# An antibody Fv against the acidic flank of flavodoxin

The surface covered by this antibody Fv lay across helices and neighbouring loops of bacterial flavodoxin, a small electron-transfer protein. It was rich in glutamates, with aromatic side chains among them.

Target sequence: MIGVIYWSGTGNTQAMAEAIGKGIADAGQEVVVKSVSEISADEAAAFDKLALGCADMGAEQLEEMEFQPFYEALEPKLSGKKVILFGSYGWGGTWLEEWADHVRAAGGEIVADNLPVFGAPDDAALADCEGCGKTLAGA

Starting Fv: VH: EVTLKESGPALVKPTQTLTLTCTFSGFFSGIGIIVVGWIRQPPGKALEWLANILGSDKKYYNPSLKNRLTISKDTSKNQVVLTMTNMDPVDTATYYCARRKVFTLAVWGQGTMVTVSS VL: DIQMTQSPSSLSASVGDRVTITCLASEDIFRRLAWYQQKPGKAPKLLIYAARVLKSGVPSRFSGSGSGTDYTLTISSLQPEDFATYYCQQSRSDPYTFGGGTKVEIK

Backbone model:
Amino acid sequence: MIGVIYWSGTGNTQAMAEAIGKGIADAGQEVVVKSVSEISADEAAAFDKLALGCADMGAEQLEEMEFQPFYEALEPKLSGKKVILFGSYGWGGTWLEEWADHVRAAGGEIVADNLPVFGAPDDAALADCEGCGKTLAGA
Amino acid sequence: EVTLKESGPALVKPTQTLTLTCTFSGFFSGIGIIVVGWIRQPPGKALEWLANILGSDKKYYNPSLKNRLTISKDTSKNQVVLTMTNMDPVDTATYYCARRKVFTLAVWGQGTMVTVSS
Amino acid sequence: DIQMTQSPSSLSASVGDRVTITCLASEDIFRRLAWYQQKPGKAPKLLIYAARVLKSGVPSRFSGSGSGTDYTLTISSLQPEDFATYYCQQSRSDPYTFGGGTKVEIK
Repeated sequence: MIGVIYWSGTGNTQAMAEAIGKGIADAGQEVVVKSVSEISADEAAAFDKLALGCADMGAEQLEEMEFQPFYEALEPKLSGKKVILFGSYGWGGTWLEEWADHVRAAGGEIVADNLPVFGAPDDAALADCEGCGKTLAGA
Repeated sequence: EVTLKESGPALVKPTQTLTLTCTFSGFFSGIGIIVVGWIRQPPGKALEWLANILGSDKKYYNPSLKNRLTISKDTSKNQVVLTMTNMDPVDTATYYCARRKVFTLAVWGQGTMVTVSS
Repeated sequence: DIQMTQSPSSLSASVGDRVTITCLASEDIFRRLAWYQQKPGKAPKLLIYAARVLKSGVPSRFSGSGSGTDYTLTISSLQPEDFATYYCQQSRSDPYTFGGGTKVEIK
């Protein structure tokens, strides 16, 4: 079973999370797609494979009220997990690469290219999300 | 990239209140979104974190100074303001503002020196 | 709060020397550690984040290592522009706290 866990400000990152979940399901794996408000870090830590998504609303950091506390509690438990990172952004766009470096430092394995999408995901971006879901499922 | 500049008085008398302003300019997403911290450095000494203000307006203060510090944002002026009450000569330092990015202080102002003396 | 203990507080070295600076955290920080360089009269400048990842534009003679509570900054062959004060900072939890600094001086 694979977890897709996200924070979304405007729904753009939620749409990406749903597409990743579809890609995982199409690859024949069980998947849970949940907002960070619907799952605890301990529950998320039970998955061997994770897709983690956080919209960047311009702060160029993890969302501070819900996602950052969740990630800080999850981070010590990332060792041995296979991870992909995703999110929509409106400014900058480098936060996923910096976040990926911290995931690797914590012992997580990034198994596909990070998925930053500027603004609302178009059909091509959603297809890329589905593809990354399939990659995570086969990883 | 965003540019930060600290401003405030160079000299403050003991017991007075210090008000420092960090003004943001250049290309950035807006002061109401970014995370900003204040750090000070007494002459020849280590860096000391003072306060952070988050995009949500949540505020964190150094516990040893918490009753003396207030941090706020003025989004109409692209400014973050730090107020420190009851200044003492030991508070003489260069004061920096910095923008926090993923787990780092990625962009710093040039700093402003504040001397506290009679 | 997480305390950061940095050593040595100062050192003297010659151009070409290998320089090693250490930071000890009061608890596991899961490699949430940054290193900053500060020259006199200047603001600190980020060198390394995530314990070992060089910021873009930082020379490869700088490297970071460590895990758990013990972290190290190494300068493999000291250059004239590397004489500065170096600080570590943990980013595991707010408040992000700094080490006491290490001043690297010309011998």

Residues are numbered sequentially along each chain, without an antibody numbering scheme, and binder residues are marked VH or VL. All structures and binding outcomes were estimated by computation, and none was measured. Each round made one substitution in the working design, the best variant up to that point.

## The VL loops

Round 1 put tryptophan in place of VL Arg92, a CDR-L3 residue that hydrogen-bonded to the backbone of target Glu72. With tryptophan, the binder was predicted to hold the target far less firmly, and arginine stayed. The complex could not be modelled reliably, but a rigid ring may have been a poor replacement for a flexible, positive donor beside a glutamate.

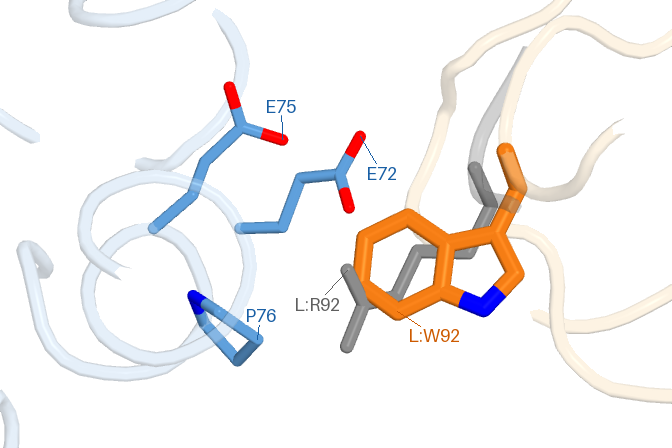
Tryptophan (orange) in place of VL Arg92 (gray), with target Glu72, Glu75 and Pro76 (blue). In every panel, a dashed line is a polar contact in that particular model; the text goes by what most predictions agree on, which may be fewer bonds.

Round 2 put isoleucine in place of VL Arg52 in CDR-L2, which only grazed target Arg104. The variant was predicted to gain affinity and became the working design. Isoleucine made no lasting contact, so the benefit may have come from removing a positive charge near another.

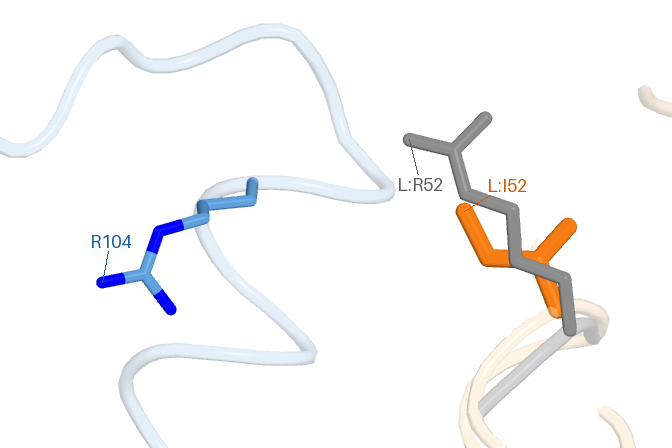
Isoleucine in place of VL Arg52, with target Arg104.

## The base of CDR-H3

Round 3 put alanine in place of VH Arg99, which hydrogen-bonded to the backbone of target Gly58 and Ala59 and formed a salt bridge with Glu60. Given alanine, binding was expected to be greatly diminished, and the substitution was dropped. No trustworthy structure emerged, though a methyl group can supply neither of those interactions, which probably explained the loss.

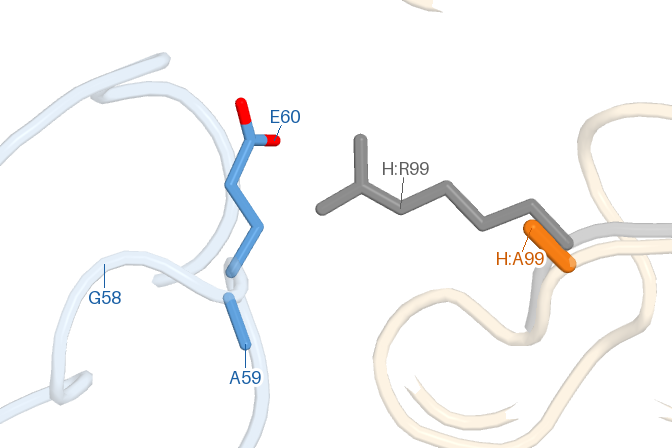
Alanine in place of VH Arg99, with target Gly58, Ala59 and Glu60.

## CDR-L1 along the helices

Round 4 tried tyrosine in place of VL Arg32, which formed salt bridges with target Glu72 and Glu75 and lay against the latter. Next to the working design, this variant was predicted to bind far worse and was set aside. Its placement was uncertain; the bulky ring perhaps fitted badly in this polar site.

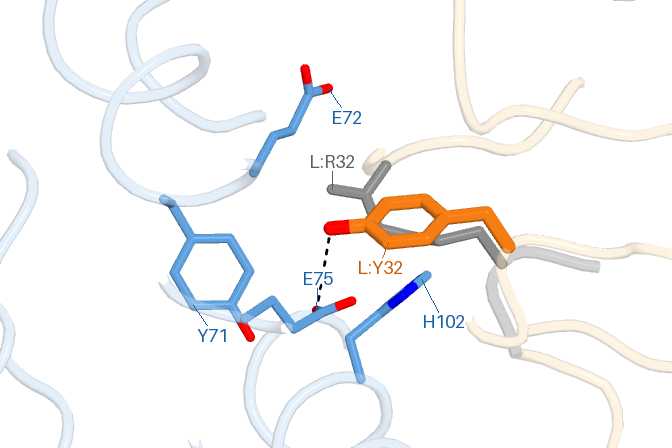
Tyrosine in place of VL Arg32, with target Tyr71, Glu72, Glu75 and His102.

Round 5 put leucine in place of VL Arg31, which rested on target Ala105 and hydrogen-bonded to its backbone. Predicted binding went down sharply, so arginine remained. There was no dependable model to inspect, but leucine's lack of both charge and a side-chain hydrogen-bond donor was a plausible cause.

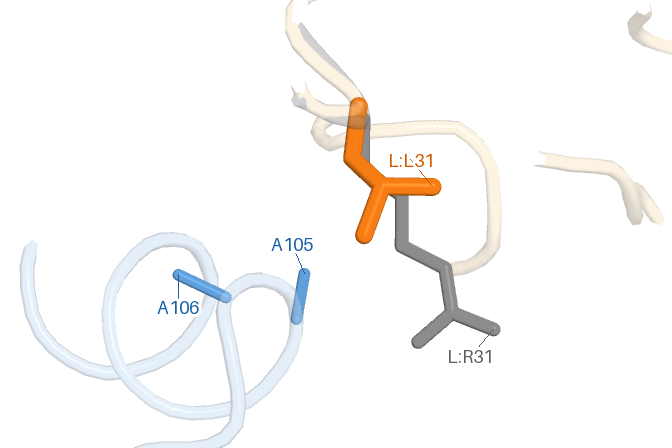
Leucine in place of VL Arg31, with target Ala105 and Ala106.

Round 6 put tyrosine in place of VL Phe30, which leaned on target Pro76. Following this substitution, the target was expected to be bound about as well as before, and phenylalanine was kept. Tyrosine touched target Glu75 as well as Pro76, suggesting that either ring could cover the proline.

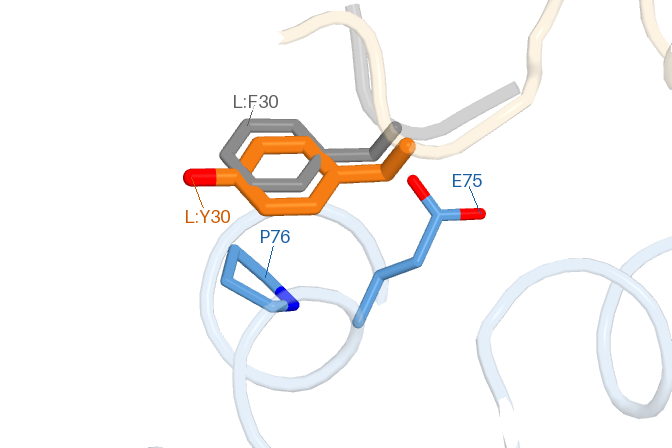
Tyrosine in place of VL Phe30, with target Glu75 and Pro76.

## The CDR-H3 tip and nearby CDR-L1

Round 7 put leucine in place of VH Val102, which shared a backbone hydrogen bond with target Glu60 and sat against Gln61, Trp95 and Glu98. With leucine, the binder was predicted to hold the target more firmly, and the substitution was carried forward. The backbone bond persisted, while the side chain now met target Glu98 and Trp99. Its extra length probably filled the space beside the helix better.

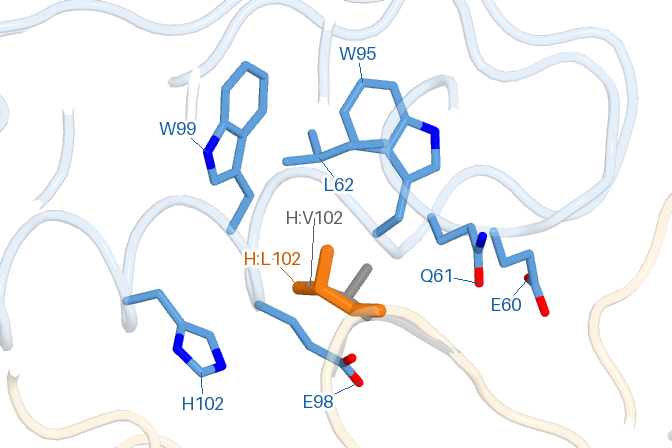
Leucine in place of VH Val102, with target Glu60, Gln61, Trp95, Glu98 and Trp99.

Round 8 returned to tyrosine in place of VL Arg32, which still paired with target Glu72 and Glu75 in the updated design. The variant was again predicted to lose much affinity and was discarded. It gave no reliable structure, and the altered CDR-H3 apparently made the ring no easier to accommodate.

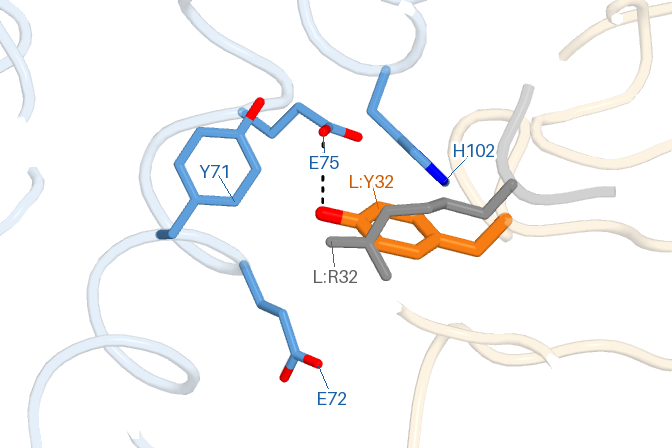
Tyrosine in place of VL Arg32, with target Tyr71, Glu72, Glu75 and His102.

## CDR-H1 beside the target loops

Round 9 put glycine in place of VH Ile34, which just brushed target Gly58 and Ala59. Given glycine, binding was expected to improve, and it joined the working design.

Glycine itself only skimmed target Ala59, but contacts shifted elsewhere. VH Ser29 let go of target Gly58 and Trp91, while VH Phe28 settled on that tryptophan. Target Gln61 gained packing from VH Arg100 and a hydrogen bond from the backbone of VH Leu102. Removing a branched side chain may have let the VH loops reseat themselves.

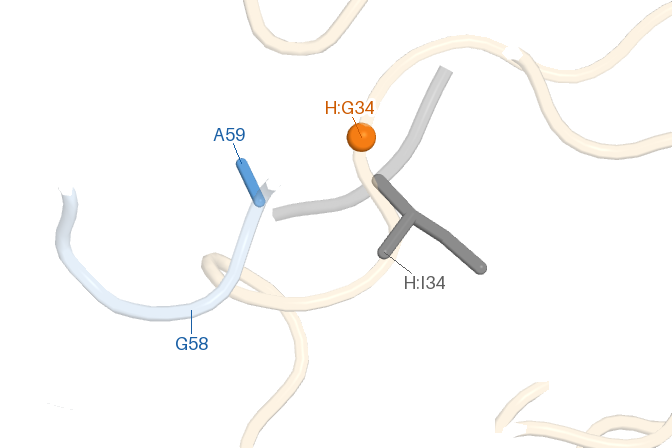
Glycine in place of VH Ile34, with target Gly58 and Ala59.

## Around target Tyr71, Glu72 and Glu75

Round 10 put asparagine in place of VL Arg32, the salt-bridge partner of target Glu72 and Glu75. Next to the working design, the variant was predicted to bind about equally well and was not adopted.

Asparagine hydrogen-bonded to target Glu75 and His102, and VL Arg92 moved its salt bridge from target Glu72 to Glu75. VH Ser56 lost its packing against target Glu64, and VH Arg99 its bond to target Gly58. Charge at VL position 32 therefore seemed dispensable, and tyrosine's problem was more likely its shape.

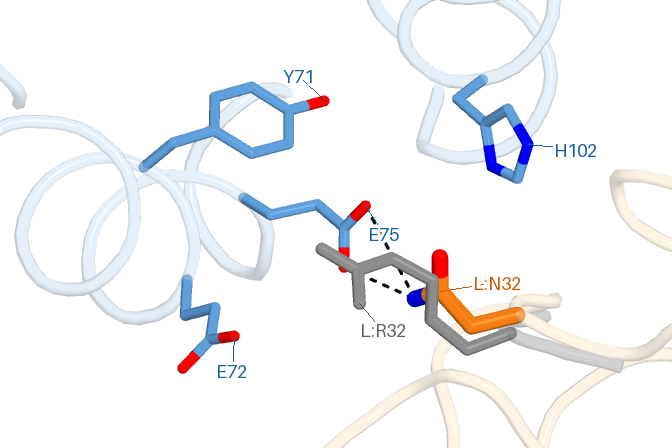
Asparagine in place of VL Arg32, with target Tyr71, Glu72, Glu75 and His102.

Round 11 put lysine in place of VH Phe103, the CDR-H3 ring nestled against target Leu62, Tyr71 and His102. Computed binding fell steeply, and phenylalanine stayed.

Lysine formed a salt bridge with target Glu72, touched Gln68 and bonded through its backbone to Gln61. VH Leu102 and VL Arg32 picked up target His102, but VH Arg100 lost its packing on target Gln61, and VH Leu102 its contacts with target Gln61 and Leu62. A new charge pair apparently could not repay the loss of aromatic packing.

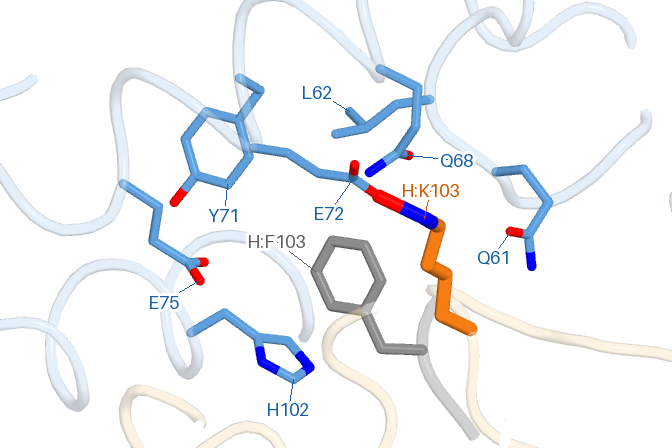
Lysine in place of VH Phe103, with target Gln61, Leu62, Gln68, Tyr71, Glu72 and His102.

Round 12 revisited tryptophan in place of VL Arg92, which by now held target Glu72 through both a salt bridge and a bond to its backbone. Following the substitution, the target was expected to be bound far worse, so arginine was retained. Tryptophan lay against target Pro76 instead, probably a poor trade for those polar interactions.

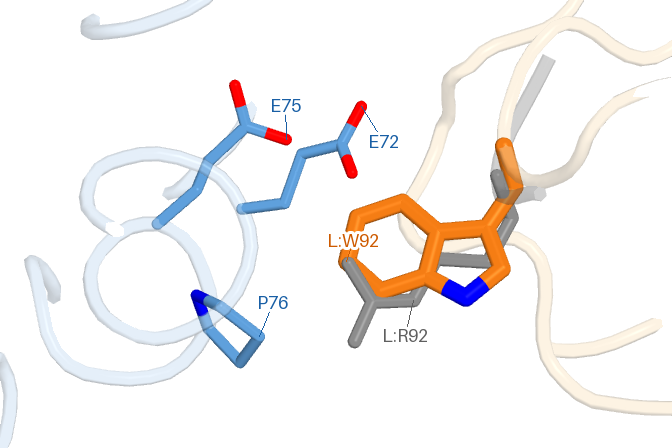
Tryptophan in place of VL Arg92, with target Glu72, Glu75 and Pro76.

## The CDR-H1 and CDR-L1 edges

Round 13 put serine in place of VH Phe28, which rested on target Trp91. With serine, the binder was predicted to hold the target about as firmly, and the working design stood. Serine made no consistent contact, suggesting that the ring contact gained in round 9 contributed little.

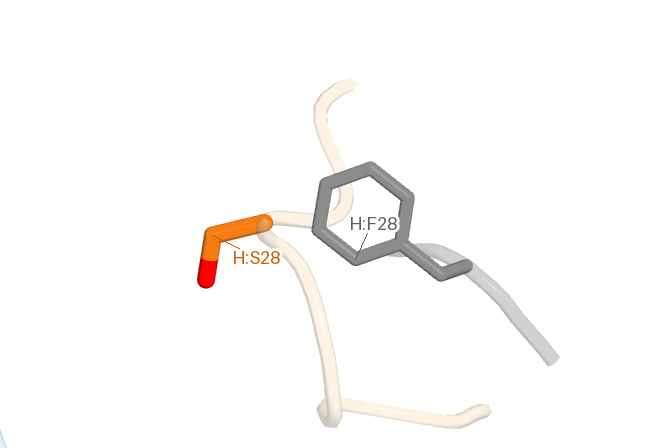
Serine in place of VH Phe28, with the old binder laid onto the new pose and no target residue near enough to draw.

Round 14 put aspartate in place of VL Arg31, which still touched target Ala105 and bonded to its backbone. The variant was predicted to lose a great deal of affinity and was dropped. Aspartate scarcely reached that alanine. Together with the leucine result, this suggested a need for a long hydrogen-bond donor, perhaps a positive one.

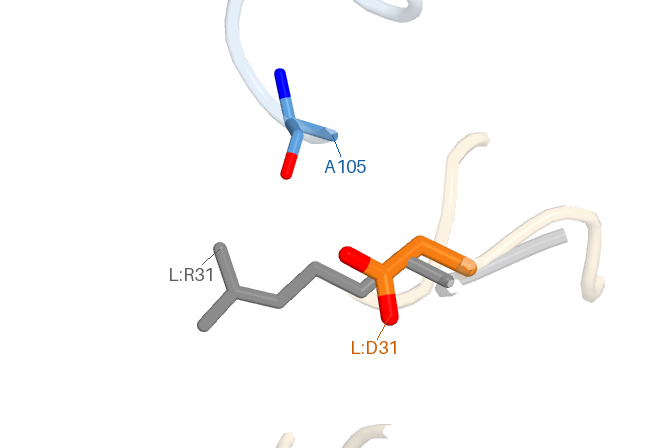
Aspartate in place of VL Arg31, with target Ala105.

Round 15 put valine in place of VH Gly26, which had no stable contact with the target. Given valine, expected binding was essentially unaltered, and glycine remained. Valine did not engage the target either, probably because the position lay outside the interface.

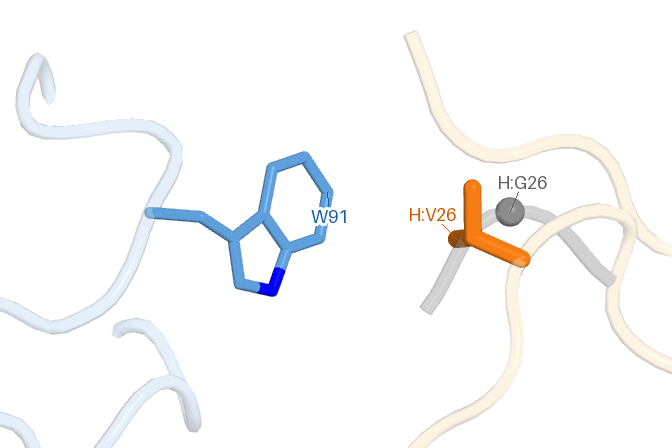
Valine in place of VH Gly26, with target Trp91.

## The whole interface

The best design carried isoleucine in place of VL Arg52, leucine in place of VH Val102 and glycine in place of VH Ile34. It was predicted to bind far better than the start, with a confidently modelled interface.

Final Fv: VH: EVTLKESGPALVKPTQTLTLTCTFSGFFSGIGIGVVGWIRQPPGKALEWLANILGSDKKYYNPSLKNRLTISKDTSKNQVVLTMTNMDPVDTATYYCARRKLFTLAVWGQGTMVTVSS VL: DIQMTQSPSSLSASVGDRVTITCLASEDIFRRLAWYQQKPGKAPKLLIYAAIVLKSGVPSRFSGSGSGTDYTLTISSLQPEDFATYYCQQSRSDPYTFGGGTKVEIK

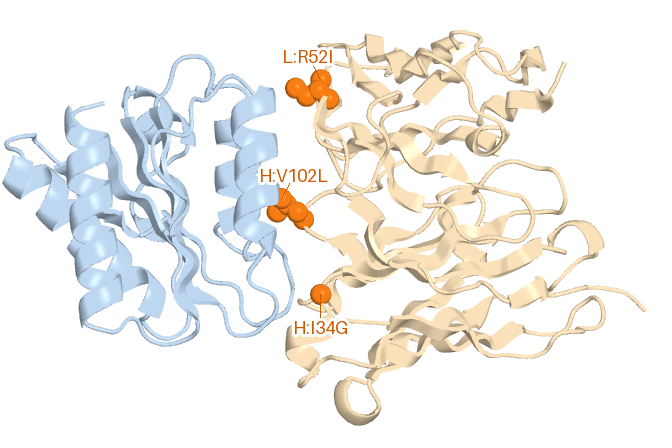
The final complex, with flavodoxin pale blue, the Fv pale orange and side chains that differ from the start as orange spheres.

The predictions favored arginine where the binder reached target backbone: VH position 99 at target Gly58 to Glu60, VL position 92 at target Glu72, and VL position 31 at target Ala105. They also favored a hydrophobic CDR-H3 tip, with VH Leu102 against target Trp99 and VH Phe103 against target Leu62, Tyr71 and His102. At the margins, they preferred glycine at VH position 34 and an uncharged residue near target Arg104.

VL position 32 accepted arginine or asparagine, VL position 30 took either ring tried, and VH positions 26 and 28 tolerated their substitutions. The changes to avoid were bulky aromatics at VL positions 32 and 92, shorter side chains lacking donors at VL position 31 and VH position 99, and lysine in place of VH Phe103, even on so acidic a surface.